Designing a minibinder against glutathione transferase

The target is a glutathione transferase from Pseudomonadota.

Target sequence: MIEGINHITLTVSDLPRSLAFYERLGLRRRMTSPRSAYLEAGSLWLCLVKGDAIPAQDYSHIALHVAPAQFDTMAQRLADLPSWQENTSPGKSLYIQDPDGHKLELHAGTLEERLGALSRDPRPDRQIT

Starting binder: QPTMLEAVLRAIERMRRLMASSRNLSPEIRRLKRRFERELREIEREARKAARKDLDFEDRHIANGPFSSRIAAMAYELRRRQ

This is the structural model for those sequences.
Amino acid sequence: MIEGINHITLTVSDLPRSLAFYERLGLRRRMTSPRSAYLEAGSLWLCLVKGDAIPAQDYSHIALHVAPAQFDTMAQRLADLPSWQENTSPGKSLYIQDPDGHKLELHAGTLEERLGALSRDPRPDRQIT
Amino acid sequence: QPTMLEAVLRAIERMRRLMASSRNLSPEIRRLKRRFERELREIEREARKAARKDLDFEDRHIANGPFSSRIAAMAYELRRRQ
């Protein structure tokens, strides 16, 4: 039985640059080596591996949780970063790209909050469990 | 919060500004910009068609994602090459 995400690995072209980026998001480095690094935030374990990055060209992205109380402060701090999408859905989100073009979302909501919003506008072709 | 169409149109404008600010005048970059402008016009047509549908917030979000991703890919490619 799967119990969640163990870690996420991203290929990055420049480890120092990517370390600085993710540390600006509040991750803490826990291991560094010539070709890889481990970062942590809460239960998140992020691995960076040096290589030729090929960011997804489709909608594939990683959403990182931000505490609701901190979201506006964090969004203001990150306002100069390139955004790849404006938020058009419930909850607070910021859509940013890392230095290699990997798509990220910072989201302050939960699955339960999203399901609640969907339930208030029910559709016959949607099932909520 | 913007509509899906508003968000896409603003992303298109941002990409056009990025293309205009690019100082690399090589034939390669000029061809890339022409390809991107064609793609931006197609994205606008598709987004306007999608906006006529009666969509809830989740369906609008899903519709917006592919448009935003295509534009983001163009911006990434332009920045990397210039």
């Amino acid at each position: 039985m799967i119990e969640g995400i163990n870690h996420i690995t991203l290929t990055v072209s420049d480890l120092p640059r990517s370390l600085a980026f993710y540390e600006r998001l509040g991750l803490r480095r826990r291991m560094t080596s010539p070709r890889s690094a481990y970062l942590e935030a809460g239960s998140l374990w992020l691995c960076l591996v040096k290589g030729d990055a090929i960011p997804a060209q489709d909608y594939s992205h990683i959403a990182l949780h931000v505490a609701p109380a901190q979201f506006d402060t964090m969004a203001q701090r990150l306002a100069d970063l390139p955004s790849w999408q404006e938020n058009t859905s419930p909850g607070k989100s910021l859509y940013i790209q890392d230095p290699d073009g990997h798509k990220l979302e910072l989201h302050a909501g939960t699955l339960e909050e999203r399901l609640g919003a969907l339930s208030r506008d029910p559709r016959p072709d949607r099932q909520i469990t | 919060q913007p509509t899906m169409l508003e968000a896409v149109l603003r992303a298109i404008e941002r990409m056009r500004r990025l293309m205009a600010s690019s100082r690399n005048l090589s034939p390669e970059i000029r061809r890339l910009k022409r390809r991107f402008e064609r793609e931006l016009r197609e994205i606008e047509r598709e987004a306007r068609k999608a906006a006529r549908k009666d969509l809830d917030f989740e369906d609008r979000h899903i519709a917006n994602g592919p448009f935003s991703s295509r534009i983001a890919a163009m911006a990434y490619e332009l920045r990397r090459r210039q």

All structures and binding effects described here are computed, not measured.

1. What does H61M, in the binder's third helix, do to the starting design? Prediction: computed binding goes up. H61 hydrogen-bonds to target Y59 and rests against S89, whereas methionine only grazes those residues and R114. The contacts do not explain the gain. This mutant becomes the current lead.

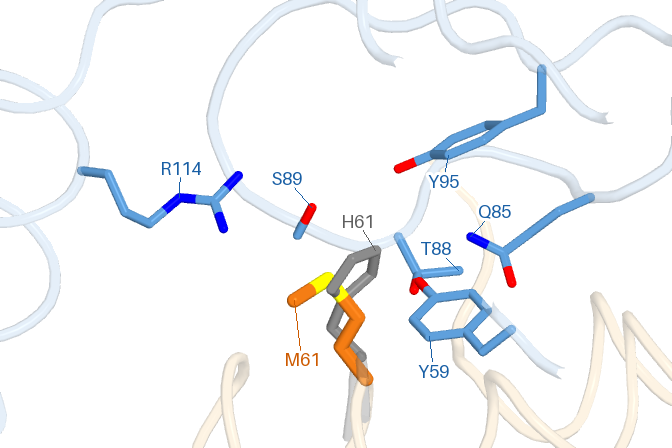
H61M near target Y59, S89 and R114, with the old side chain gray, the new one orange and target residues blue. These views use one predicted model apiece and draw its polar contacts as dashes; the discussion ignores those that don't recur across predictions.

2. How does the current lead respond to G65W, also in helix 3? Prediction: the mutant is a much poorer predicted binder. G65 lightly touches target Y59 and Q85, and with tryptophan no reliable binding pose emerges. Glycine probably lets the helix approach the target where a large ring cannot fit.

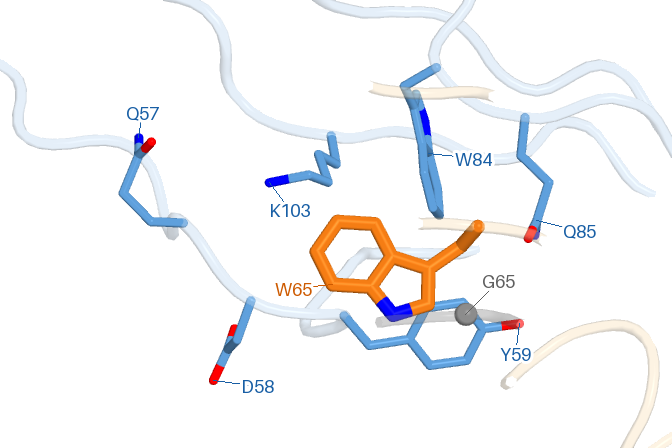
G65W with target Y59, W84 and Q85.

3. What follows from F57Y, which adds a hydroxyl to a ring in helix 3? Prediction: computed binding goes down. F57 lies against target P90, R114, A117 and L118, while the tyrosine mutant cannot be placed with confidence. This largely nonpolar patch may offer the hydroxyl neither room nor a partner.

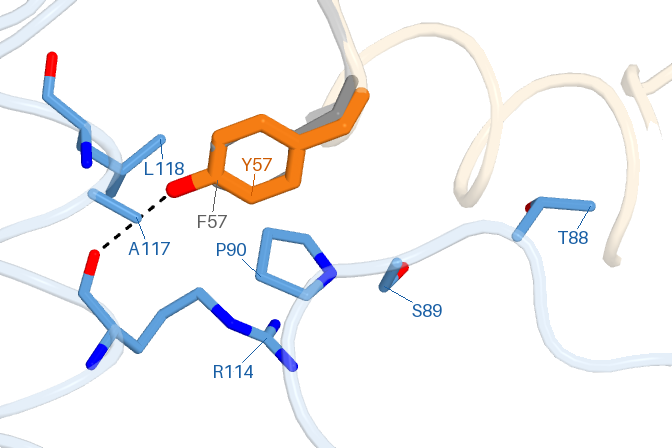
F57Y with target P90, R114, A117 and L118.

4. What is the effect of R10Y in helix 1? Prediction: this is a poorer predicted binder. R10 forms a salt bridge with target E86, which tyrosine can only lean against, and binder P2 loses touch with E86 too. New salt bridges, from binder R14 to E86 and binder D59 to target R123, apparently fail to compensate.

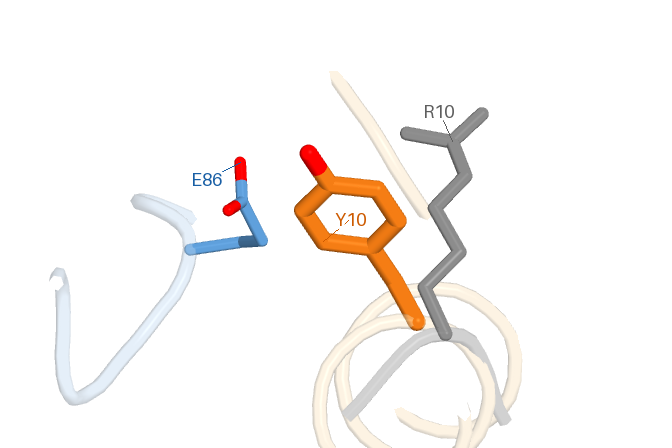
R10Y beside target E86.

5. How does R70M, in helix 3, fare? Prediction: computed binding falls sharply. R70 only brushes target Q57, yet the mutant has no dependable pose. So faint a contact does not account for the loss, and the arginine may have a role away from the interface.

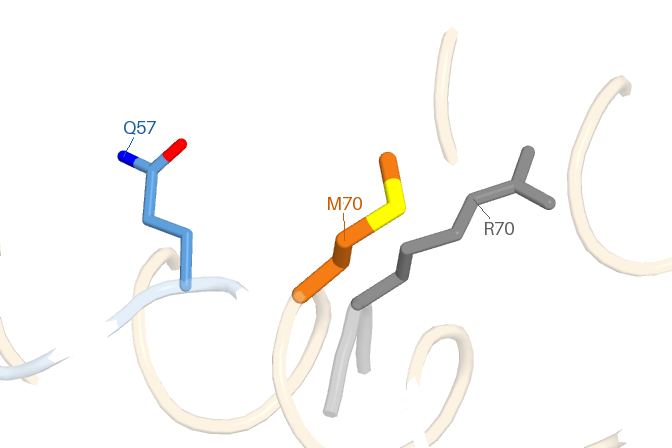
R70M beside target Q57.

6. What happens with L55F + E58R, in the loop before helix 3 and the helix itself? Prediction: the pair makes a far poorer predicted binder. L55 scarcely reaches target R123, while E58 forms a salt bridge with target R114 and contacts L118. The mutant yields no trustworthy pose. Putting a positive charge beside R114 is a plausible cause, but the replacements cannot be judged separately.

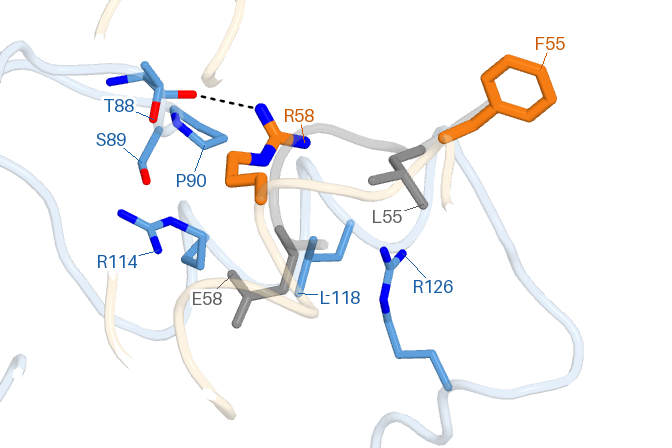
L55F + E58R with target R114, L118 and R126.

7. What about R70K + Y76R, both in helix 3? Prediction: computed binding drops steeply. Lysine keeps the charge of R70, which just skims target Q57. Arginine displaces a ring that covers target P55, D100 and G101 and hydrogen-bonds to the D100 backbone. No convincing pose remains, and either replacement could be responsible.

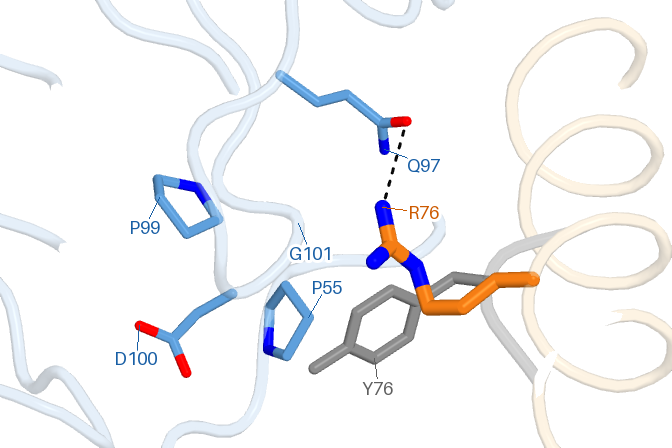
Y76R with target P55, D100 and G101.

8. What does S69L do in the middle of helix 3? Prediction: predicted binding is greatly reduced. S69 sits against target D58 and hydrogen-bonds to its backbone. Leucine's side chain cannot make that bond and is probably too bulky here, which would explain why the mutant finds no settled pose.

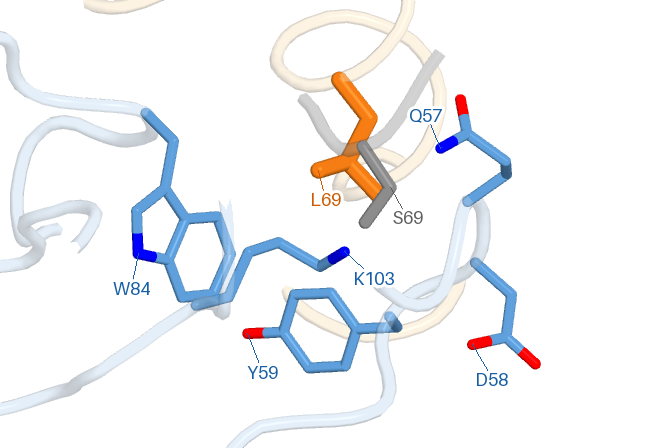
S69L with target Q57, D58 and Y59.

9. How does the loop replacement L55K turn out? Prediction: the mutant is a much poorer predicted binder. Its pose is uncertain, although L55 has only a glancing contact with target R123 to lose. The contacts offer little explanation, but leucine may help hold the binder's loop in shape.

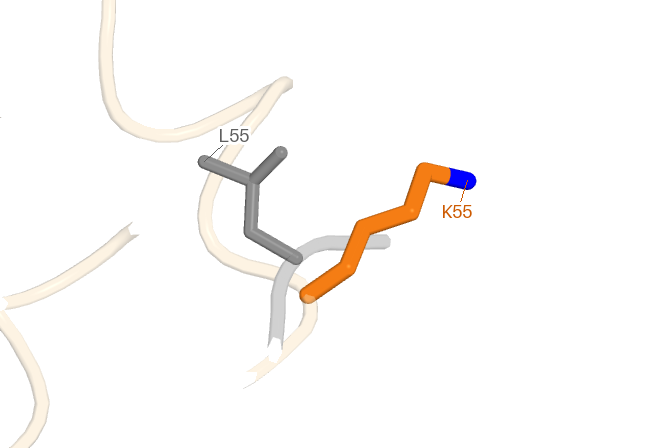
L55K, with no target residue close enough to be drawn.

10. What comes of N64Q, which lengthens a helix 3 side chain by one carbon? Prediction: predicted binding is improved. In the current lead, N64 hardly reaches target Q85. Glutamine packs against Q85 and T88 and hydrogen-bonds to T88 and the E86 backbone, so the extra length seems to bring the amide within range of this loop. Meanwhile, binder D59 gains a salt bridge to target R123 as binder D56 stops packing against it. The replacement is kept.

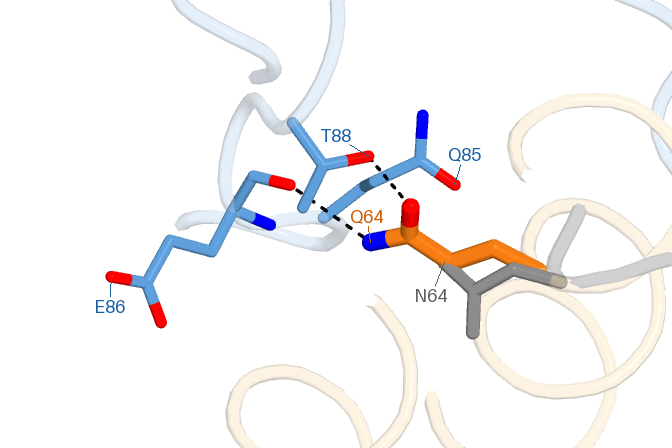
N64Q with target Q85, E86 and T88.

11. How does F57I + A72E, in helix 3, compare? Prediction: computed binding goes down a long way. F57 occupies the patch around target P90 and L118, and A72 rests on target W84. The mutant has no credible pose. Isoleucine's branch near the backbone may fit badly, or glutamate may be too large and polar beside W84; the pair cannot tell us which.

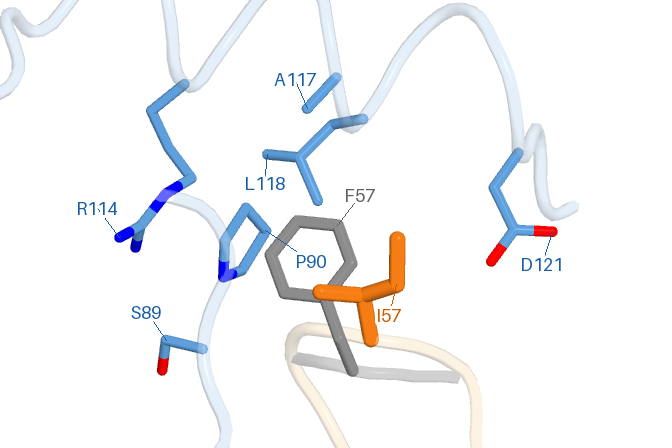
F57I with target P90, R114, A117 and L118.

12. What results from A7H + G65N, in helices 1 and 3? Prediction: predicted binding is strongly reduced. A7 nestles against target E86, and G65 lies by target Y59 and Q85. With both enlarged, the binder cannot be positioned reliably. Crowding would agree with the G65W result, though neither replacement is isolated here.

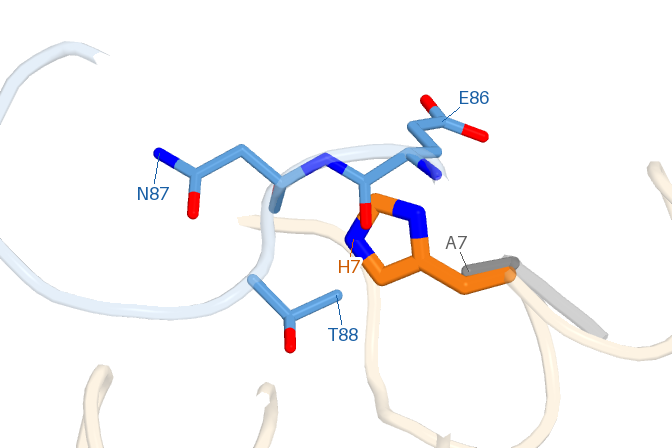
A7H with target E86, N87 and T88, the mutant laid onto the earlier design's pose.

13. What does D54N + Y76N, in the loop and helix 3, bring? Prediction: the mutant is a better predicted binder. Position 54 has no lasting target contact before or after. N76 gives up tyrosine's contacts with target P55, D100 and G101 for a hydrogen bond to Q97, and binder M61 settles against target S89. The ring is evidently dispensable, but the gain could also come from removing a charge at 54. Both replacements are carried forward.

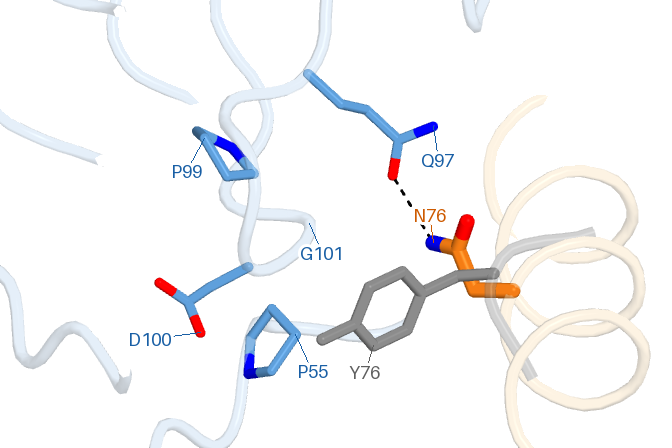
Y76N with target P55, Q97, D100 and G101.

14. What happens with F57L + P66Q, both in helix 3? Prediction: computed binding goes up. L57 keeps target P90, A117 and L118, leaves R114, and adds packing and a backbone hydrogen bond with D121. P66 grazes target Y59, while Q66 makes no steady contact. Binder E58 shifts from target L118 to R126, and binder R60 gains hydrogen bonds to target T88. Leucine may fit more snugly, or losing proline may steady the helix. Both replacements join the current lead.

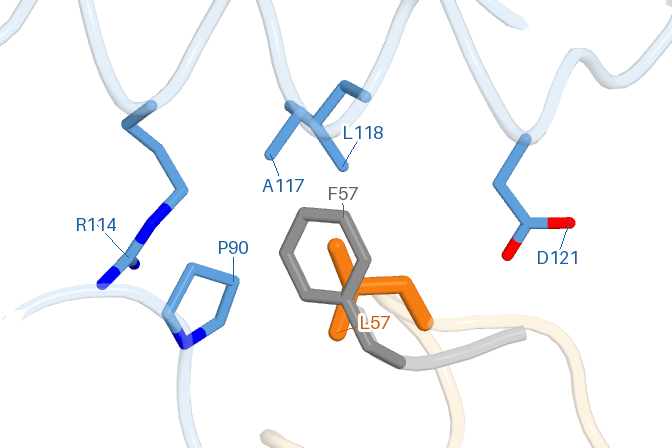
F57L with target P90, A117, L118 and D121.

15. What does Q1L do at the binder's N terminus? Prediction: predicted binding is essentially unchanged. Q1 contacts target N87 and T88 and hydrogen-bonds to the S89 backbone, whereas leucine simply lies on T88 and S89. Binder L57 and R60 lose their hydrogen bonds to the target as well, so these bonds may matter little or be offset by leucine's packing. The current lead keeps Q1.

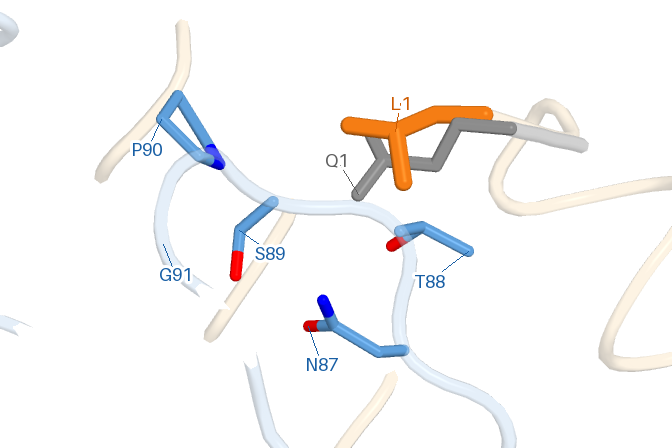
Q1L with target N87, T88 and S89.

16. How does E58N, in helix 3, fare? Prediction: predicted binding is reduced. E58 now forms a salt bridge with target R126, and the shorter, neutral asparagine merely brushes L118. Binder L57 loses its hold on target A117 and its bond to D121, and binder R60 its bond to the T88 backbone, although binder A72 gains contact with target W84. The negative charge probably helps anchor this end of the helix, so E58 stays.

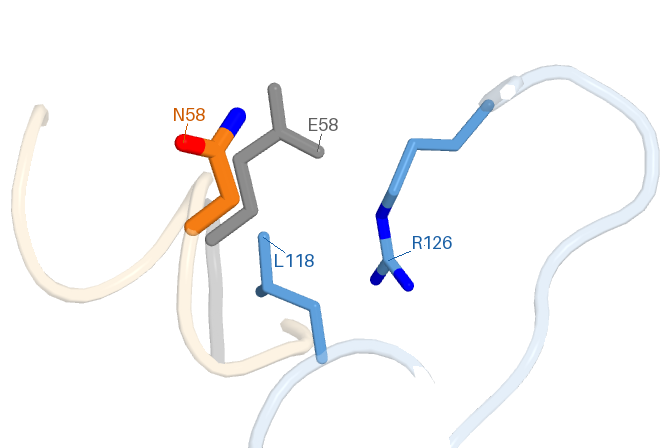
E58N with target L118 and R126.

The best design overall is mutant 14, carrying D54N + F57L + H61M + N64Q + P66Q + Y76N. It is a far better predicted binder than the starting design, and its interface is modelled with confidence.

Final binder: QPTMLEAVLRAIERMRRLMASSRNLSPEIRRLKRRFERELREIEREARKAARKNLDLEDRMIAQGQFSSRIAAMANELRRRQ

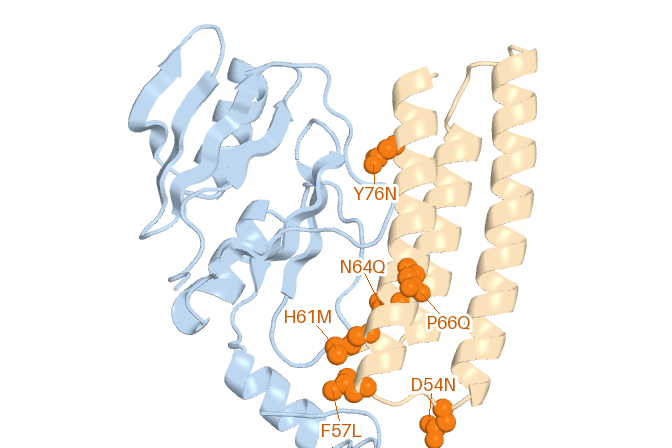
The final complex, with the target pale blue, the binder pale orange and side chains that differ from the start as orange spheres.

What does this target want? The predictions favor an interface carried mainly by binder helix 3. Position 57 suits a nonpolar side chain, leucine or phenylalanine, against target P90, A117 and L118. Acidic residues at binder 56, 58 and 59 complement target R123 and R126. Methionine at binder 61 lies against target S89 and R114, and glutamine at 64 reaches the target's Q85 to T88 loop. Small residues appear best where the helix comes close, notably binder G65 and S69. From helix 1, R10 supplies a positive partner for target E86.

The predictions argue against bulk at binder 65 or 69, tyrosine at 57, and loss of charge at 10 or 58. They also favor keeping binder L55 and R70 despite their faint contacts, while position 1 accepts glutamine or leucine. Binder N54, L57, Q66 and N76 are supported only in pairs, so their individual contributions remain uncertain.